# Side-chain replacements in a nanobody against an MmcQ/YjbR family protein

The target is a bacterial MmcQ/YjbR family DNA-binding protein: MNLEKIREYCLAKKGVEESFPFDETTLVFKVMGKIFALIDIEERRSINLKCEPELALELRARYPDMVLPGWHMNKKHWNRYTL

The starting nanobody, numbered sequentially rather than by an antibody scheme: EVQLVESGGGLVQAGDSLRLSCTASGRLSNYSTLAWFRQAPGKEREFVSVITWMLGTSDYADSVRGRFSISADSAKNTVYLQMNSLKPEDTAVYYCAVSDYWNDDPDIEASQMDHWGQGTQVTVSS

Co-folded model of the target and the binder:
């Protein structure tokens, strides 16, 4: 999946906002002021997505090569998905 | 290492307001999260409010929502907790804490925090 399709998926959500609040390379998507997705558009190796805590643990256990704890984001609600 | 100093606690009556301050010494990162927790005698430390340093996104425990307000002043490296309509059950030691990881959710746990202040006592009499 490429960056453009990931961006289109995120932007299709109702009330979503897109920005670079931390630096010039970290693309962030928010709904109602809270971040739900971020990706480094230069490296493009993974995407961080917010997840319900139980599902986050389940996915990391089931797919340990592809699903890792979130990067810079708390591990309770965040997974990093290899692209 | 970030050090946190709380101030503003005291003895007040039910219905009164107090404003707590938490000043950080040292640099906070773009992903830093600051939170207030409180601990009443004989109880575990419980979450009160959270704010993200870079964006100012905030959230609250249900027990204080609508009565407490968290804010940040980046120029002073300080986070505030405005506590209105205080009740006797708000009596506790209030702690400021910081995490190096982004968290804007109200289910934040004390175990997720990296550094803690010394605490400031708030006592609300009936």
């Amino acid at each position: 999946m490429n960056l453009e399709k990931i961006r289109e998926y995120c932007l299709a959500k109702k009330g979503v906002e897109e920005s670079f609040p931390f630096d010039e390379t970290t693309l962030v998507f928010k709904v109602m002021g809270k971040i739900f997705a971020l990706i480094d558009i230069e490296e493009r190796r993974s995407i961080n997505l917010k997840c319900e805590p139980e599902l986050a643990l389940e996915l990391r256990a089931r797919y340990p090569d592809m699903v890792l704890p979130g990067w810079h984001m708390n591990k309770k609600h965040w997974n990093r998905y290899t692209l | 290492e970030v050090q946190l100093v709380e101030s503003g606690g005291g003895l007040v009556q039910a219905g009164d307001s107090l404003r707590l301050s938490c000043t950080a010494s040292g640099r906070l990162s773009n992903y830093s999260t600051l939170a207030w927790f409180r601990q009443a005698p004989g109880k575990e430390r419980e979450f009160v409010s959270v704010i993200t340093w870079m964006l100012g996104t905030s959230d609250y425990a249900d027990s204080v929502r609508g009565r407490f307000s968290i804010s940040a002043d980046s120029a002073k490296n300080t986070v505030y907790l405005q506590m209105n309509s205080l009740k006797p059950e708000d009596t506790a030691v209030y702690y400021c804490a910081v995490s190096d990881y982004w968290n804007d959710d109200p289910d934040i746990e004390a175990s997720q925090m990296d550094h803690w202040g010394q605490g400031t006592q708030v006592t609300v009499s009936s």

All structures and binding effects described here are computed, not measured.

1. Carrying D105→R, the binder is predicted to attach less firmly than the starting design. In the binder's CDR3 loop, D105 forms a salt bridge with target K50 and rests against target H77. Arginine hydrogen-bonds to H77 but gives up the bridge, and binder D107 loses its bonds to target K76. A positive charge probably sits poorly among these lysines.

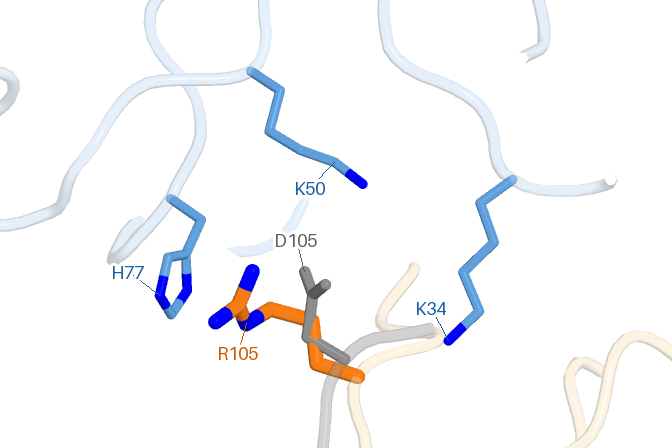
D105→R near target K34, K50 and H77, with the old side chain gray, the new one orange and target residues blue. Each close-up shows one of several predicted models, with close polar atoms joined by dashes; the description keeps to bonds found in a majority of the models.

2. The D104→Y variant is expected to fall far short of the starting design. This CDR3 aspartate pairs with target K50 while its backbone hydrogen-bonds to target K34. Tyrosine only grazes K34, and the salt bridge from binder D59 to K34 also disappears. Neighbouring residues gain contacts, but these apparently cannot make up for the lost charge pairing.

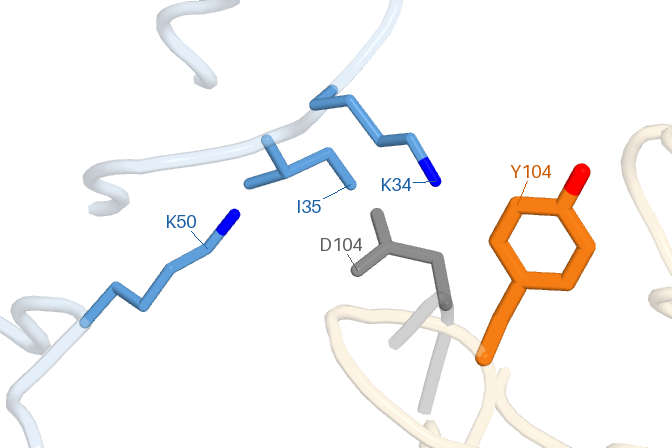
D104→Y with target K34, I35 and K50.

3. For N30→S/Y101→K, the model gives improved binding. In CDR1, serine gives up asparagine's hydrogen bond to the backbone of target F22. In CDR3, lysine lies against target H72, M73 and N74, as tyrosine does. These contacts do not explain the gain, and neither replacement can be credited alone. Both carry forward in the best design so far.

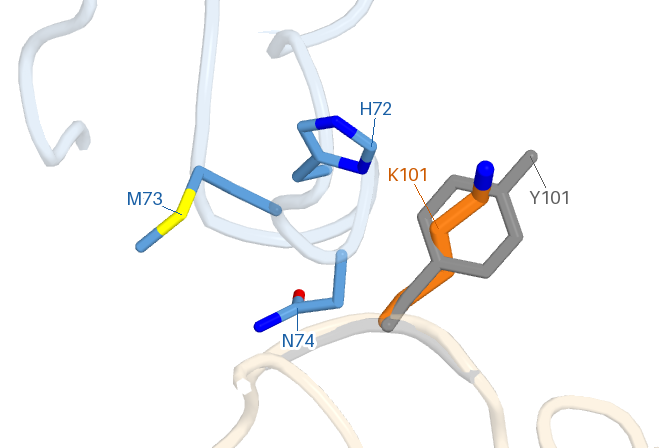
Y101→K with target H72, M73 and N74.

4. With D107→Y, the predicted call is greatly reduced binding. In CDR3, D107 makes a salt bridge and a backbone hydrogen bond with target K76, and hydrogen-bonds to target H77. Tyrosine finds no lasting contact, which suggests that this basic patch needs a compact, negatively charged partner.

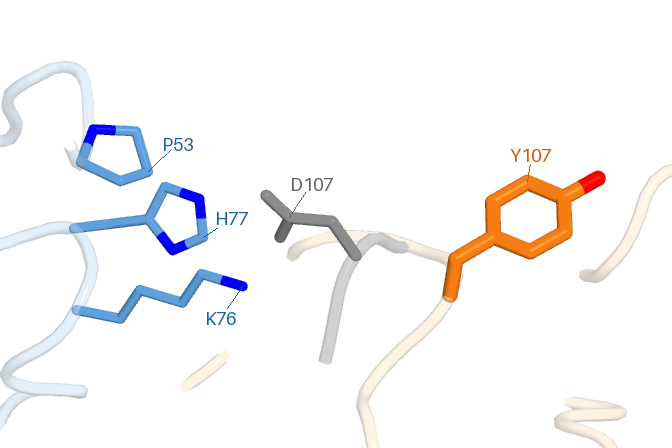
D107→Y with target P53, K76 and H77.

5. Carrying D104→P, the binder is expected to hold far less firmly. In the best design so far, D104 bonds to target K34, K50 and the backbone of I35. Proline removes the charge and the backbone NH, and restricts the loop's shape. Any of these could matter, but the variant cannot be placed reliably on the target, so its contacts are unknown.

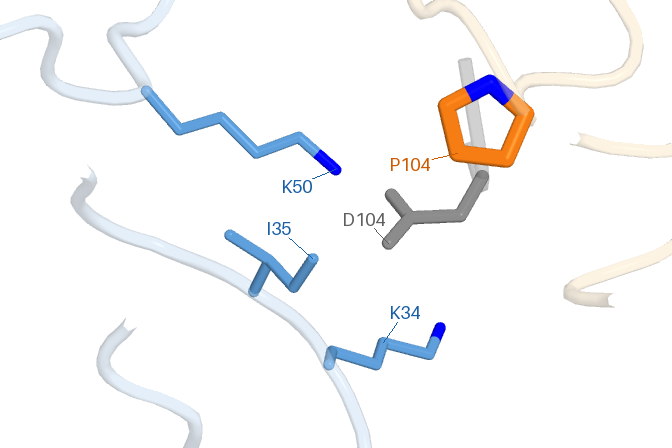
D104→P with target K34, I35 and K50.

6. The S30→W/D107→N variant greatly underperforms the best design so far in predicted binding. Tryptophan settles against target F22 and H72, while binder Y31 loses touch with target F22 and M73. Asparagine, though about the size of aspartate, keeps no stable hold on target K76 or H77. That points to a need for charge at position 107, although the tryptophan may share the blame.

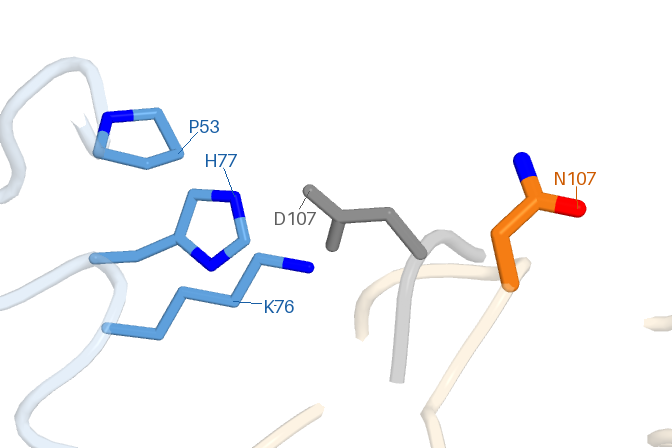
D107→N with target P53, K76 and H77.

7. For L55→F/P106→A, the model gives severely impaired binding. In CDR2, phenylalanine keeps leucine's contact with target P21 and also reaches I35. In CDR3, alanine loses proline's faint contact with target K34, and binder Q112 leaves target K76. These modest changes hardly explain so large a drop. A crowded ring or a looser loop is possible, but the variant separates neither.

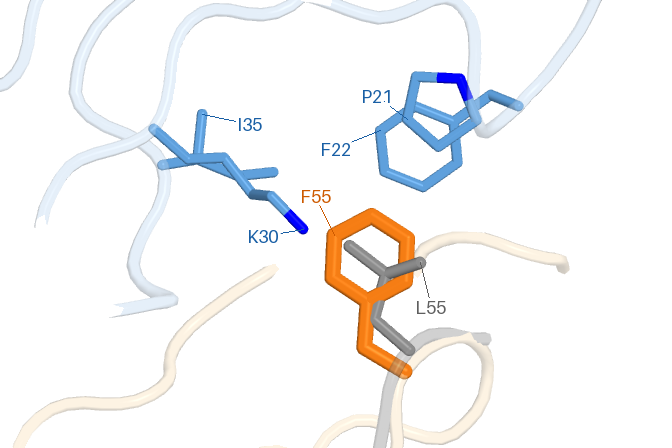
L55→F with target P21, F22, K30 and I35.

8. With N103→Y, the prediction is much weaker binding. Either side chain at this CDR3 position leans on target N74, but the neighbours change. Binder K101 loses contact with target M73 and N74, and binder W102 loses a backbone hydrogen bond to N74. The larger ring probably disturbs the fit of this stretch of loop.

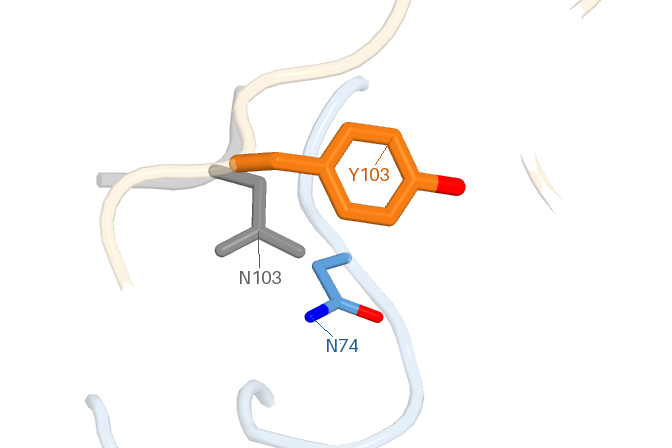
N103→Y with target N74.

9. Carrying Y31→R, the binder is predicted to attach less firmly. This CDR1 tyrosine nestles against target F22, H72 and M73. Arginine reaches the same residues and adds a hydrogen bond to the backbone of target W71, while binder Q112 parts from target K76. An aromatic ring may suit this largely nonpolar surface better than a flexible, charged chain, even with the extra bond.

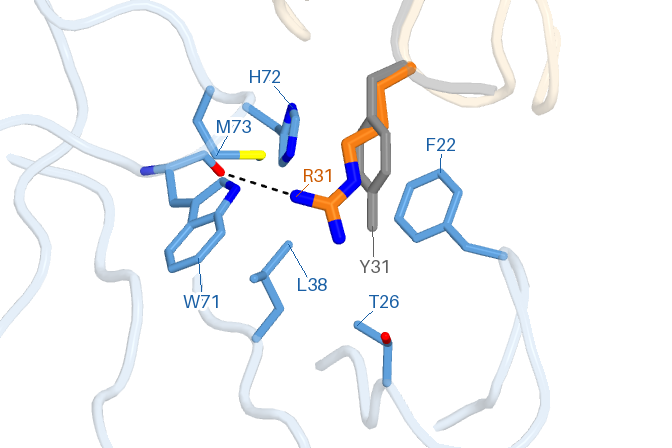
Y31→R with target F22, W71, H72 and M73.

10. The Y31→S/D104→V variant is computed to bind far more weakly than the best design so far. No dependable bound arrangement emerges, so any explanation rests on the old contacts. Serine removes the ring that covers target F22, H72 and M73, and valine removes the charge that pairs with target K50.

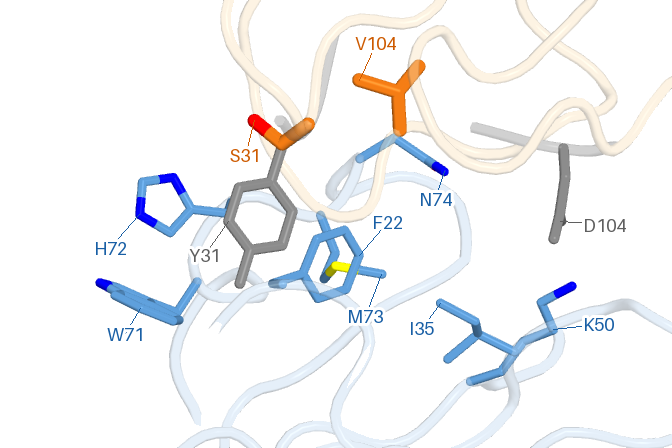
Y31→S/D104→V laid onto the earlier design's pose, with target F22, I35, K50, H72 and M73.

11. For W102→Y, the model gives stronger binding. Both rings at this CDR3 position sit against target F22, I35 and M73, and the binder's backbone keeps its hydrogen bonds to target H72 and N74. The unchanged contacts leave the gain unexplained, though tyrosine's size or hydroxyl may suit the site better. Y102 joins S30 and K101 in the best design so far.

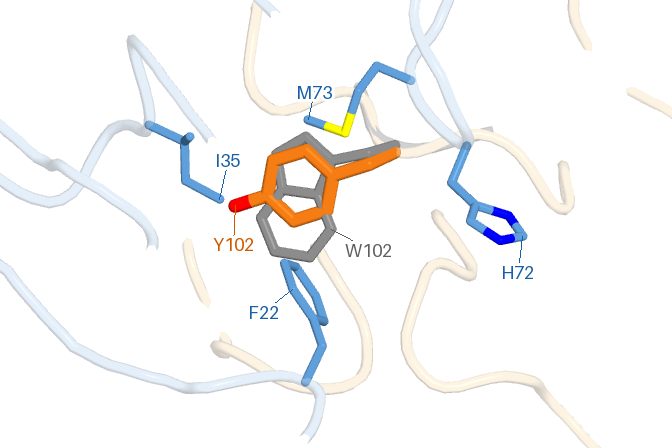
W102→Y with target F22, I35, H72 and M73.

12. With Y102→H/P106→G, the predicted call is sharply reduced binding. Histidine preserves the backbone hydrogen bonds but no longer reaches target F22. Glycine loses the light touch on target K34, and binder E109 and Q112 no longer rest against target K76. A smaller, more polar ring and a more flexible loop could each contribute.

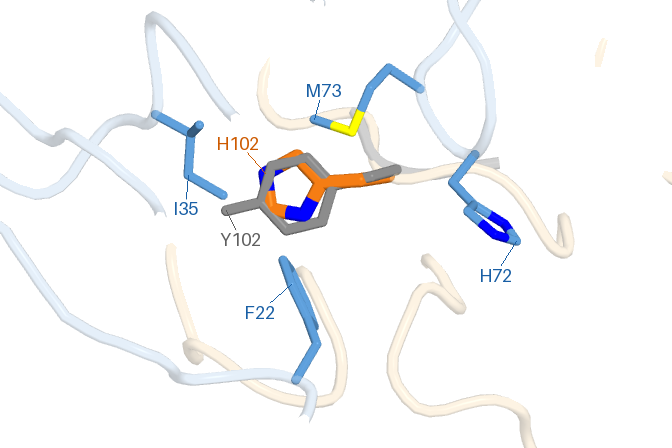
Y102→H with target F22, I35, H72 and M73.

13. Carrying Y31→S alone, the binder is expected to hold less firmly. Serine merely brushes target H72, whereas tyrosine covers it along with F22 and M73, so lost packing is the likely cost. The drop is milder than in variant 10, suggesting that D104→V adds harm there, although the two also differ at position 102.

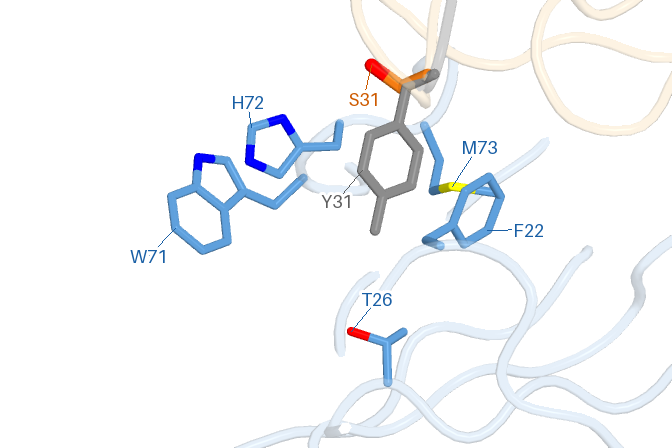
Y31→S with target F22, W71, H72 and M73.

14. The Y102→F variant underperforms the best design so far in modelled binding. Phenylalanine retains the packing against target F22, I35 and M73 and the backbone hydrogen bonds. Only the hydroxyl is missing, so it appears to help, although no specific contact shows how.

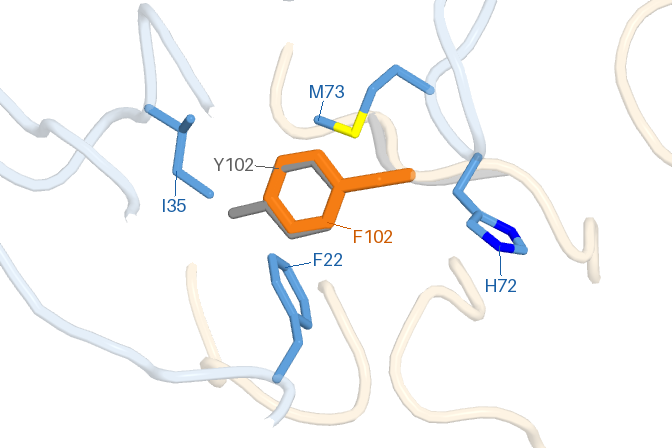
Y102→F with target F22, I35, H72 and M73.

15. For D105→G, the model gives impaired binding. Glycine gains a backbone hydrogen bond to target K34 but forfeits the salt bridge to target K50 and the contact with H77. Since both arginine and glycine fall short here, losing the acid probably matters in itself, apart from any charge repulsion.

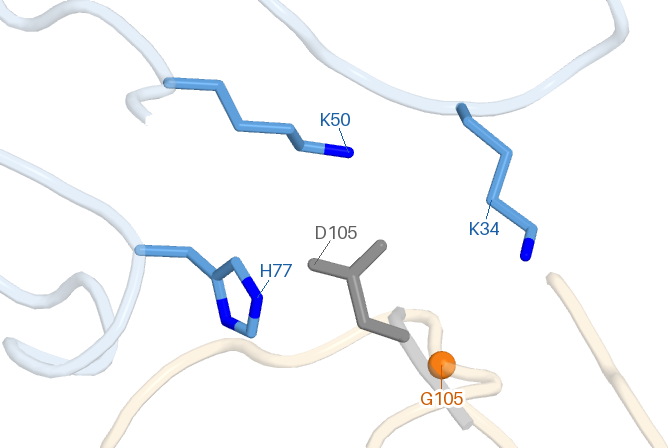
D105→G with target K34, K50 and H77.

16. With S30→K/L55→A, the prediction is reduced binding. The binder's new lysine lies along target F22 and forms a salt bridge with target D23. Leucine 55 contacts target P21, F22 and I35 in the best design so far, whereas alanine scarcely reaches F22. The lost hydrophobic packing may outweigh the new bridge, but neither replacement is tested alone.

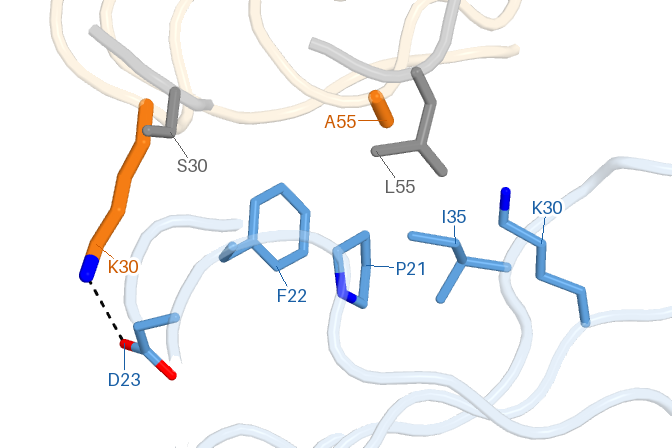
Binder S30→K/L55→A with target P21, F22, D23 and I35.

17. Carrying S30→T/Y31→T, the binder is predicted to attach less firmly. Threonine 30, like serine, only skims target F22. Threonine 31 keeps target H72 but loses F22 and M73, and binder T57 loses its hydrogen bond to the backbone of target G33. The missing ring is a plausible cause, in line with the other replacements at position 31.

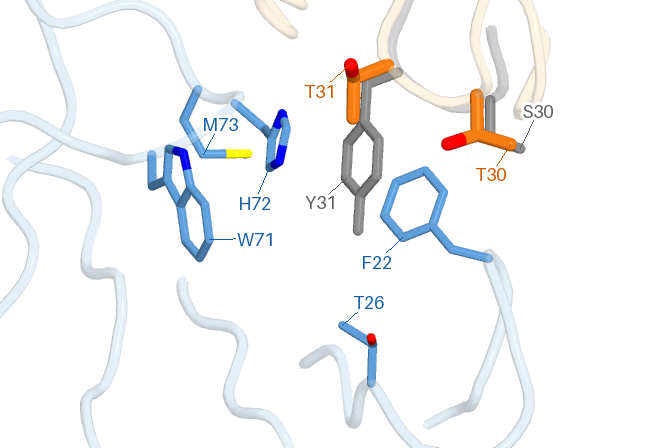
S30→T/Y31→T with target F22, W71, H72 and M73.

The best design overall carries N30→S/Y101→K/W102→Y, has a confidently modelled interface, and is predicted to bind better than the start: EVQLVESGGGLVQAGDSLRLSCTASGRLSSYSTLAWFRQAPGKEREFVSVITWMLGTSDYADSVRGRFSISADSAKNTVYLQMNSLKPEDTAVYYCAVSDKYNDDPDIEASQMDHWGQGTQVTVSS

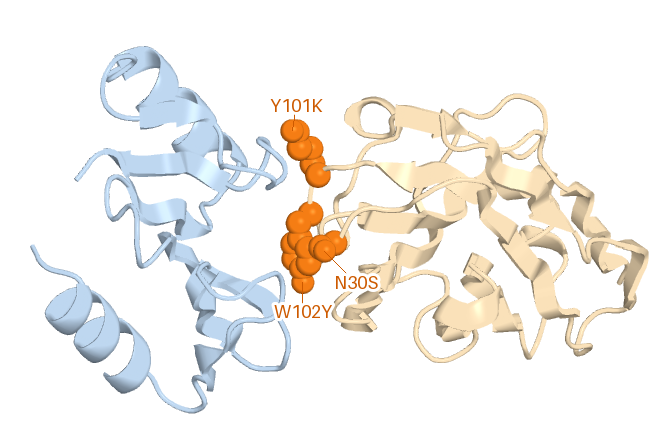
The final complex, with the target pale blue, the binder pale orange and the side chains of N30→S/Y101→K/W102→Y as orange spheres.

The predictions favor a binder that covers the target's nonpolar patch around F22, I35 and M73. Tyrosine is the preferred side chain among those tried at binder positions 31 and 102, with M54 and L55 packing alongside and the backbone of 102 bonding to target H72 and N74. Serine at 30 and lysine at 101 are favored as a pair.

They also favor acidic side chains facing the target's lysines: binder D104 and D105 for target K50, D107 for target K76, and the unvaried D59 and E109 for target K34 and K76, respectively. They argue against replacing the CDR3 aspartates, removing the ring at 31 or putting a bulky ring at 103. L55 and P106 are best retained too, though that evidence comes only from paired replacements. An added contact is a poor reason to accept a variant that gives up existing packing or charge pairing.